An antibody Fv against a Pol polyprotein from Austropuccinia psidii

An aspartate in a target loop, gripped by the backbone of the starting antibody's CDR-H3, was the most distinctive residue of this site. The target was a sequence, possibly a single domain, from the retrovirus-related Pol polyprotein from transposon TNT 1-94 of Austropuccinia psidii MF-1. All structures and binding outcomes here were computed, not measured.

Target sequence: MFNRKARIWSKFQKLMYDDSLKDFIENTQKCLNDISAVGIAVEEDILAFSILTKLPEEFHFLIEKATLNAETQGNPNTILNVLHEAALKEEALSMDNTRSLVIKKDNFP

Starting Fv: VH: EVQLVQSGAEVKKPGSSVKVSCKASGGTFSNFVYNWVRQAPGQGLEWMGGIYALNGTTNYAQKFQGRVTITADESTSTAYMELSSLRSEDTAVYFCARQGQYDPSSLRIWGQGTMVTVSS VL: QSVLTQPPSASGTPGLRVTISCSGSSSNIGSNDVNWYQHLPGTAPKLLIHSDDFRRSGVPDRFSGSKSGTSASLAISGLQSEDEADYYCAAVDSSLGGFVFGGGTKLTVL

Structure prediction before any mutation:
């Protein structure tokens, strides 16, 4: 029981955004469901803040604009809904633009 | 979304070289690592090497060290793989694949593959 | 031959569950994330599972990954005929300094 809780929490901490909002949303939802099902007691605002730290800076502005106040930003489901709507808009626009210009150091294995 | 489009099939003689291209479209090019993976007929996938497009740093599998050269041209958003001193066992489909930026262990976007046939 | 060891073939009955094993070492699976690729001949490989057990977007939830020690497993429940493909496990090998693949498993749906 305790070892399973630790593994589930560690997997959530390891999760990060890379190249797909859909991947990130789906895997974040899986982690949140597992956290709830195994009974890890954690405040919703801590979960919400943890999700925000996994995202590049360009998504922080989108989330701030869409949520309007701190209470809604402290809700993990609100954050995922904002990201889901952003993913749908990206698909609908069939974009060729470079909305997510990513600047990172190389990281050869 | 981002796509990787590779050059067409090639037929080569033993002892010659081949240079396969991999053009990225629909996104940025420079901040990613591009890898080359091949599959000989009836065989599995085999990693050959990769390049970080921003600064040209390369990493080659030991098996191909000295025969493979991987380059990148930012102005055309194209990565290249050149394999020299070709032998019949180099007959394979050659794939390019873009590595995850934040997850460098994953090959997330793949080109369609380029068949290279080495025969006399 | 391949650094990661997979069975060369597996078979399953439609609607049932099949698993594909992948065995490595401490320098690859033991210390690094496992990825799984589906490869239909004539097409590009497709990333199914990354980071041991995270699904790529658009991959059905009947596909799942797991890892224990230096071994990993891909499971496919509710097996369907379109799941016939070659499946490869992969990881970074810290000792070799690059990607390593399993030899691949040809899955047949009977």
């Amino acid at each position: 029981m305790f070892n399973r809780k630790a593994r589930i929490w560690s997997k959530f901490q390891k999760l990060m955004y890379d190249d797909s909002l859909k991947d990130f949303i789906e895997n974040t939802q899986k982690c949140l469901n597992d956290i709830s099902a195994v009974g890890i007691a954690v405040e919703e605002d801590i979960l919400a803040f943890s999700i925000l730290t996994k995202l590049p800076e360009e998504f922080h502005f989108l989330i701030e604009k869409a949520t309007l106040n701190a209470e809604t930003q402290g809700n993990p489901n609100t954050i995922l809904n904002v990201l889901h709507e952003a993913a749908l808009k990206e698909e609908a626009l069939s974009m060729d633009n470079t909305r997510s210009l990513v600047i990172k150091k190389d990281n050869f294995p | 979304e981002v796509q990787l489009v590779q050059s067409g099939a090639e037929v080569k003689k033993p002892g010659s070289s081949v240079k396969v291209s991999c053009k990225a479209s629909g996104g940025t090019f420079s901040n990613f690592v591009y890898n080359w993976v091949r599959q000989a007929p009836g065989q599995g996938l085999e990693w050959m090497g990769g390049i970080y497009a921003l600064n040209g740093t390369t990493n080659y599998a030991q098996k191909f060290q000295g025969r493979v050269t991987i380059t990148a041209d930012e102005s055309t958003s194209t990565a290249y793989m050149e394999l020299s001193s070709l032998r019949s066992e180099d007959t394979a489909v050659y794939f390019c694949a873009r590595q995850g930026q934040y997850d460098p262990s994953s090959l997330r976007i793949w080109g369609q593959g380029t068949m290279v046939t080495v025969s006399s | 031959q391949s650094v990661l060891t997979q069975p060369p073939s597996a078979s399953g009955t439609p609607g049932l569950r099949v698993t594909i094993s992948c065995s490595g070492s401490s320098s690859n699976i033991g210390s690094n994330d496992v990825n799984w690729y589906q490869h239909l001949p004539g097409t590009a490989p497709k990333l199914l599972i990354h980071s041991d057990d995270f699904r790529r977007s658009g991959v059905p939830d009947r596909f799942s990954g797991s890892k224990s020690g230096t071994s990993a497993s891909l499971a496919i429940s509710g097996l369907q005929s379109e799941d016939e493909a070659d499946y490869y496990c992969a990881a970074v090998d810290s000792s070799l300094g690059g990607f390593v693949f399993g030899g691949g498993t040809k899955l047949t749906v009977l």

Numbering is sequential along each chain and follows no antibody scheme. Binder residues carry VH or VL, and residues without a prefix are the target's. At the start, CDR-H3 held that aspartate, D18, while CDR-L2 lay against the helical residues K11, K14, D23 and N27. Each step was made from, and compared with, the best design so far, called the reference.

In step 1, VH I109N with VL S51E, the predicted interaction suffered badly. VH I109 had grazed D19, and the backbone of VL S51 had hydrogen-bonded to K11. The variant could not be placed reliably on the target, and those modest contacts did not explain so large a loss.

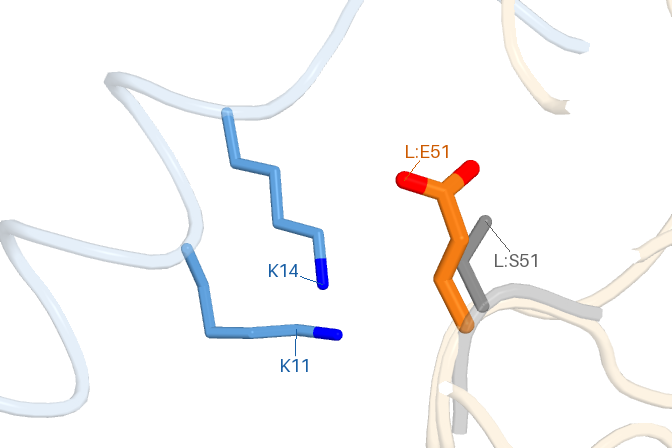
VL S51E near K11 and K14, with the old side chain gray, the new one orange and target residues blue. Here and below, any dashes link polar atoms that lie close in one sampled model; a bond that most other predictions lack is treated as absent in the text.

Step 2 tried VH P104T with VL S57K, and the prediction was reduced binding. VH P104 had rested on N107, while VL S57 had fitted against K22 and D23. No dependable pose emerged, though a lysine beside K22 may have been repelled.

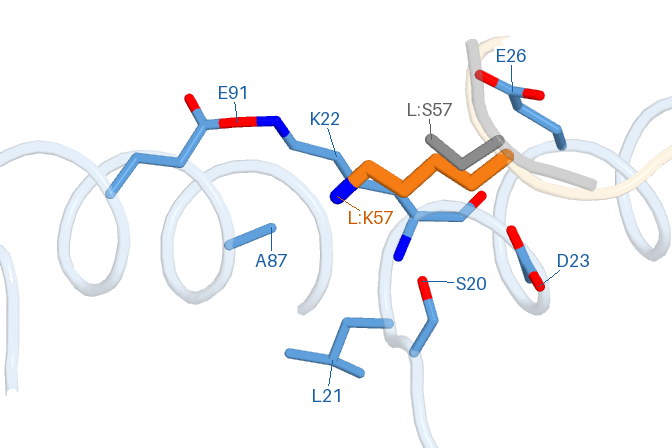
VL S57K near K22, D23 and E26, with the variant laid onto the earlier design's pose.

In step 3, VH T57K with VL F54L appeared to impair modelled binding. VH T57 had touched F108, and the VL F54 ring had covered K11, L15, N27 and C31. Leucine might fill that patch less well, but the variant's placement was uncertain.

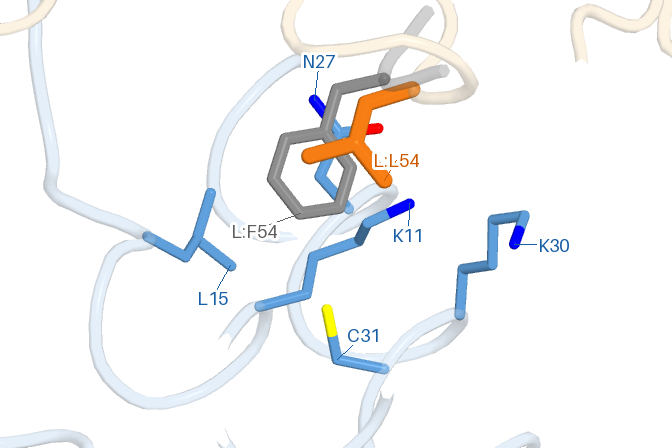
VL F54L among K11, L15, N27 and C31.

The step 4 variant, VH T57N with VL F54L, was predicted to bind worse, again without a reliable pose. The shared leucine was a natural suspect, although both variants had also given up the threonine that met F108.

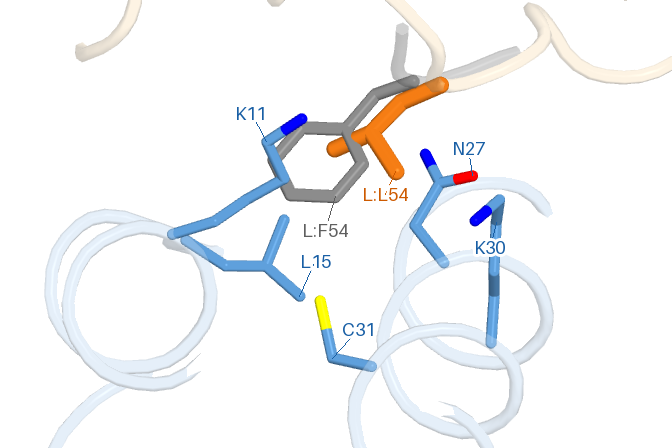
VL F54L beside K11, L15, N27, K30 and C31.

In step 5, VH Y102R with VL D52E, the predicted interaction benefited. The tyrosine had lain against Y17 and D18. The arginine kept the backbone bond to D18, leaned on M16 and hydrogen-bonded to the backbones of Y17 and K54, suggesting that a long donor suited this spot. VL E52 kept the salt bridge to K14 but lost the one to K11. Elsewhere, VH Y52 reached I103, VH Q99 bonded to the N107 backbone, and VH R108 let go of D23. Both mutations entered the reference.

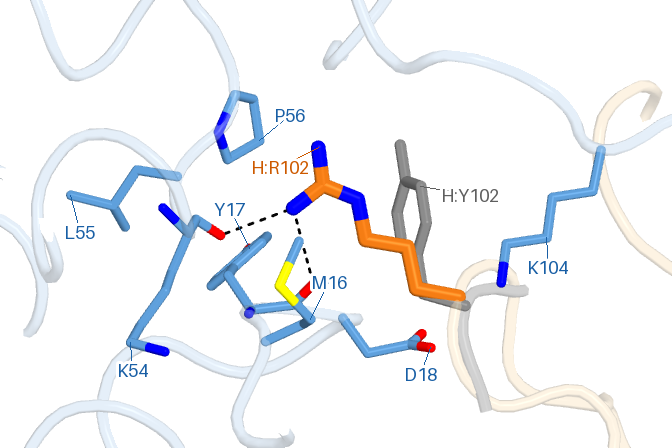
VH Y102R near M16, Y17, D18 and K54.

Step 6 tried VH V33T/D103T with VL G98K, and the prediction was enhanced binding. VH T103 kept its backbone bond to D18 and added one from its side chain, so trading an acid for a hydroxyl beside that aspartate plausibly helped. VH R108 also regained D23. VH T33 lost the valine's contacts with N107 and F108, and VL K98 found no lasting partner. All three mutations were carried forward, their separate effects unknown.

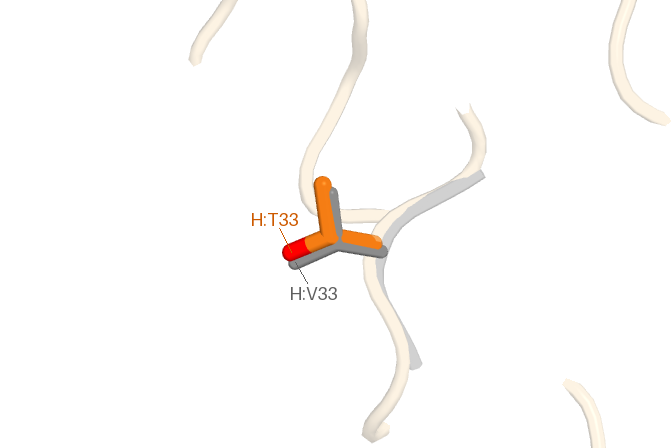
VH V33T, with the old binder laid onto the new pose and no target residue close enough to draw.

In step 7, VL D53S/R55V/R56K appeared to impair modelled binding severely. VL S53 lost the salt bridge to K11, and VL K56, though still positive, did not reproduce the arginine's bridges to D19 and D23. VL V55 kept the backbone bond to N27. The pose shifted, and new links from VL H50 to D23 and VL D61 to K30 evidently did not compensate.

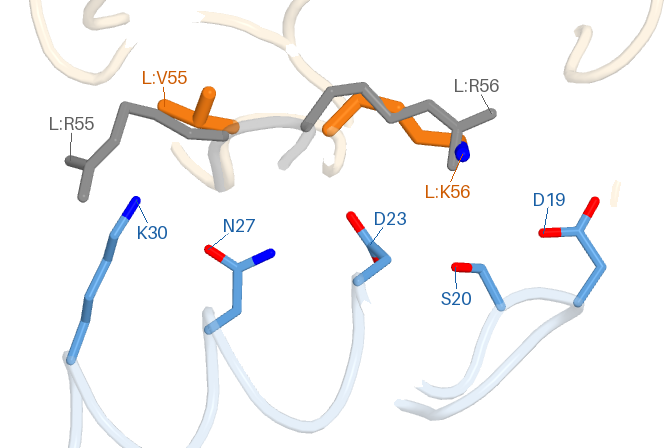
VL R55V/R56K near D19, D23, N27 and K30.

The step 8 variant, VH R102W with VL R56H, was predicted to bind far worse. Tryptophan settled against K14, L15 and M16, giving up the bond to the K54 backbone, and histidine bridged neither D19 nor D23. As the Fv moved, the backbone bonds from VH T103 to D18 and VL R55 to N27 also broke.

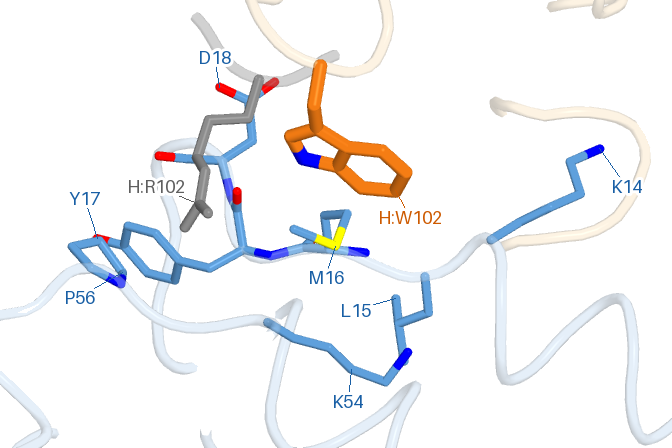
VH R102W near K14, L15, M16, D18 and K54.

In step 9, VL R55Y/S57N, the predicted interaction suffered heavily. Both positions kept their backbone bonds, and the tyrosine reached K30, but the asparagine lost the serine's close fit against D23. The shifted pose also brought VH E1 near E90, where like charges may have added to the cost.

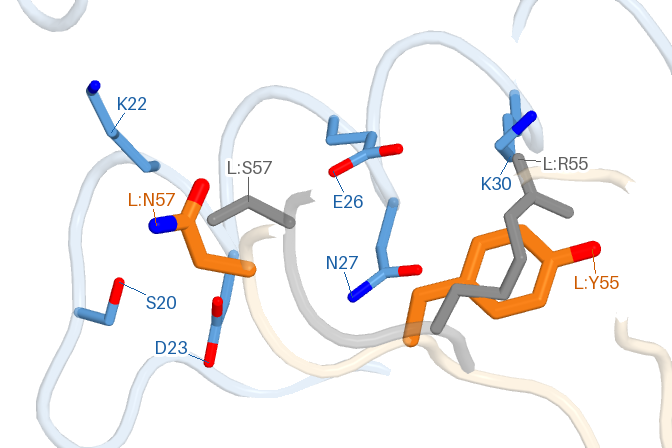
VL R55Y/S57N beside K22, D23, N27 and K30.

Step 10 tried VH T103L with VL D33F/F54S, and the prediction was greatly reduced binding. No trustworthy pose was found. The mutations had removed the hydroxyl that bonded to D18, an acid that paired with K14 and the ring over L15, any of which could have mattered.

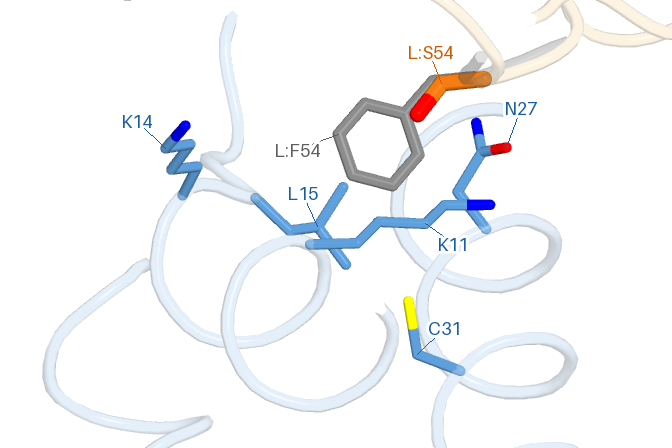
VL F54S among K11, K14, L15, N27 and C31.

In step 11, VH Q101E with VL F54L appeared to impair modelled binding sharply. Leucine still met K11, L15 and N27 but fell short of C31. VH E101 kept the backbone bond to D18 while bringing negative charge to an acidic loop. Thinner packing and repulsion were both plausible causes.

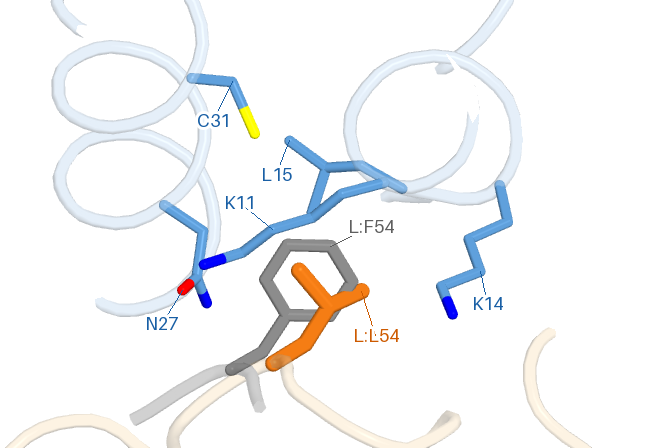
VL F54L with K11, K14, L15, N27 and C31.

The step 12 variant, VL F54Y/R55S, was predicted to bind much worse. Tyrosine gained hydrogen bonds to the backbones of K11 and L15 but lost C31, and the pose shifted. VL S55 still held N27 through its backbone. The added hydroxyl may have unseated the ring, although losing the arginine could also have counted.

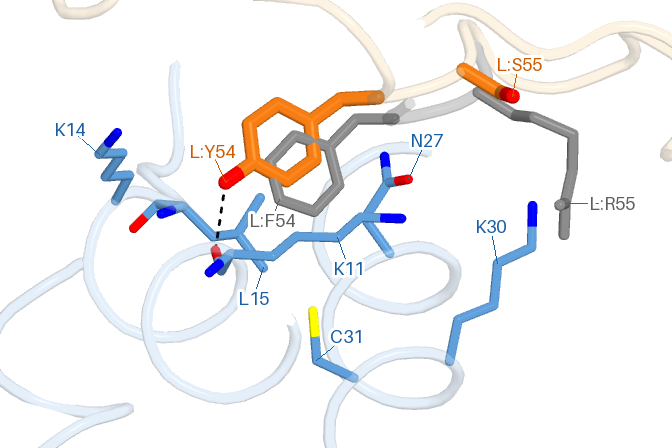
VL F54Y/R55S near K11, L15, N27 and C31.

In step 13, VH T103H with VL R55T, the predicted interaction suffered greatly. Histidine picked up M16 but lost the side-chain bond to D18, while VL T55 added hydrogen bonds to N27 and K30. The lost bond may have mattered, but with so much gained, the contacts explained the drop poorly.

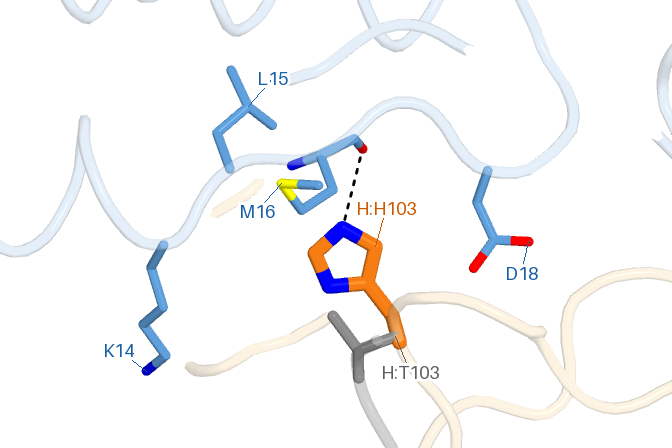
VH T103H near K14, L15, M16 and D18.

Step 14 tried VH G100L/R108N, and the prediction was much weaker binding. VH R108 had formed salt bridges with D18, D19 and D23, whereas asparagine made no lasting contact. Leucine pressed against D18 and D19, offering nothing to their charges. In the shifted pose VH R98 picked up D19, but VL R56 lost it and VH R102 lost the K54 backbone. Leaving the acidic cluster short of partners was a likely cause.

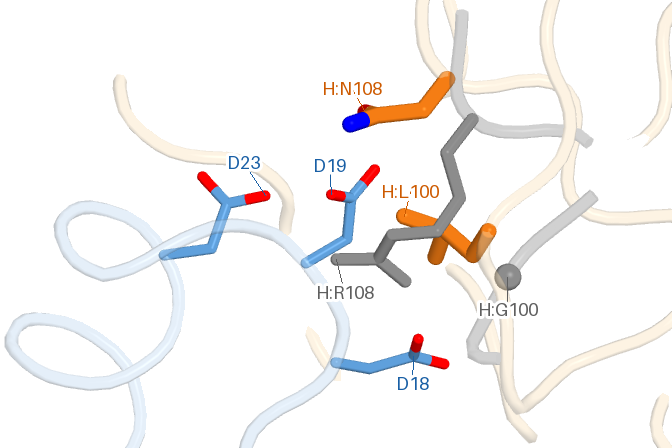
VH G100L/R108N beside D18, D19 and D23.

In step 15, VH N55E/Q101R appeared to improve modelled binding. VH E55 formed a salt bridge with R99, where the asparagine had no regular partner. VH R101 kept the backbone bond to D18, paired with D96 and hydrogen-bonded to the backbones of D96 and T98. The pose adjusted, letting VH N31 bond to T98 and VH T33 to S100 and L101. Matching charges along this second loop probably helped, and both mutations joined the reference.

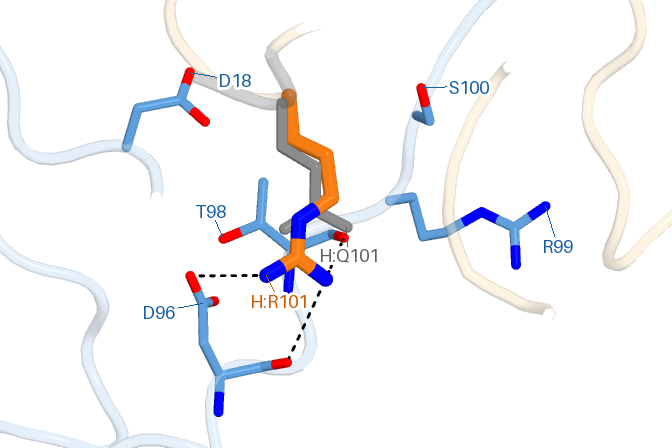
VH Q101R near D18, D96, T98 and S100, with the old binder laid onto the new pose.

The step 16 variant, VH Y52W with VL F54P/R56Q, was predicted to bind far worse. VH Y52 had rested on S100, VL F54 had covered the patch around L15, and VL R56 had bridged D19 and D23. Proline might also have distorted CDR-L2, but there was no credible pose to check this against.

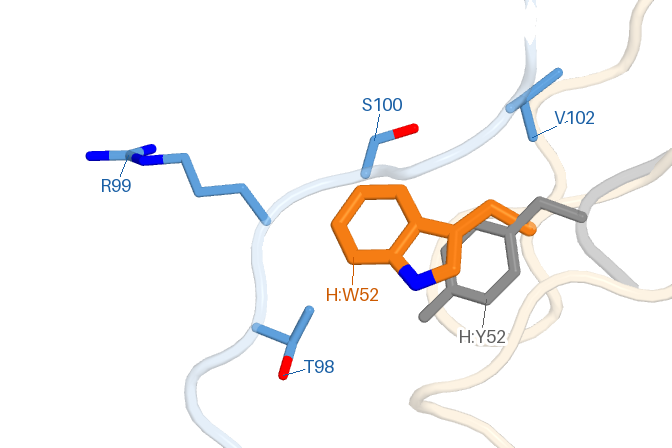
VH Y52W near T98, R99, S100 and V102.

In step 17, VH N31K with VL R56P, the predicted interaction suffered. Lysine exchanged the bond to the T98 backbone for one to N97, and proline lost the bridges to D19 and D23. VH R108 also released D19, which turned to VH R101 and VH F32. A looser hold on the acids again seemed the likelier cost.

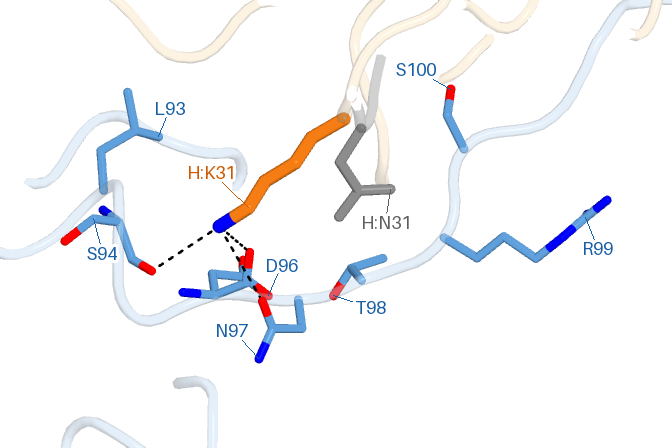
VH N31K near D96, N97, T98 and R99.

Step 18 tried VH G100Y with VL D53T, and the prediction was reduced binding. Tyrosine lay against Y17 and D19, where glycine had only skimmed the target, and threonine lost the salt bridge and backbone bond to K11. The Fv took a different pose, perhaps because of the added bulk, the lost anchor or both.

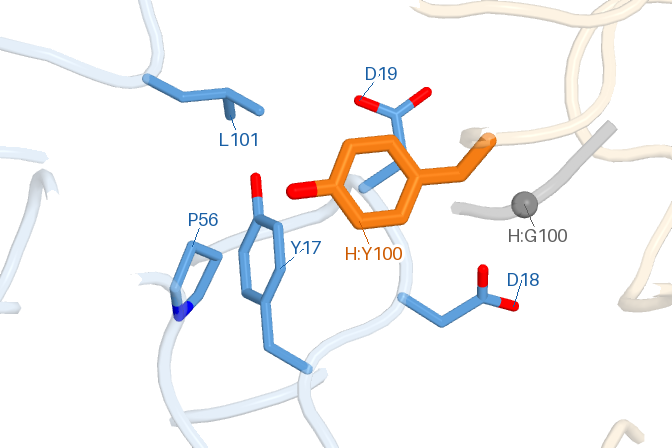
VH G100Y near Y17, D18 and D19, with the old binder laid onto the new pose.

The best design was the reference from step 15, carrying VH V33T/N55E/Q101R/Y102R/D103T and VL D52E/G98K. It was predicted to bind far better than the starting Fv, with a confidently modelled interface.

Final Fv: VH: EVQLVQSGAEVKKPGSSVKVSCKASGGTFSNFTYNWVRQAPGQGLEWMGGIYALEGTTNYAQKFQGRVTITADESTSTAYMELSSLRSEDTAVYFCARQGRRTPSSLRIWGQGTMVTVSS VL: QSVLTQPPSASGTPGLRVTISCSGSSSNIGSNDVNWYQHLPGTAPKLLIHSEDFRRSGVPDRFSGSKSGTSASLAISGLQSEDEADYYCAAVDSSLGKFVFGGGTKLTVL

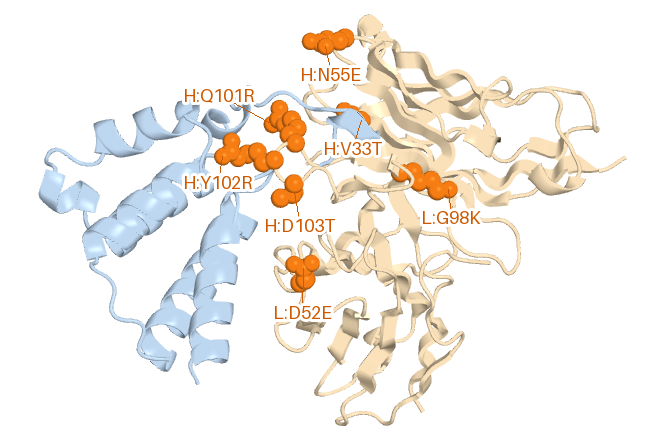
The whole final complex, with the target pale blue, the binder pale orange and side chains that differ from the start as orange spheres.

Overall, the predictions favored a binder that matched the target's charges patch by patch, though no mutation was tested alone. Around D18, D19 and D23, they favored arginines at VH 108 and VL 56, backbone bonds from VH 101 to 103, and threonine's small hydroxyl-bearing side chain at VH 103. Arginine at VH 102 reached the Y17 and K54 backbones, while arginine at VH 101 and glutamate at VH 55 matched D96 and R99. Acids at VL 33, 52 and 53 answered K11 and K14, and phenylalanine at VL 54 spanned the patch from L15 to C31.

The predictions disfavored every variant that replaced VL F54 or VL R56, even with close relatives such as tyrosine or lysine, and those that gave up VH R108 or VL D53. Variants that changed VL R55 also fared poorly, although its backbone bond survived. They likewise argued against an acid at VH 101 and against anything larger than glycine at VH 100 or serine at VL 57.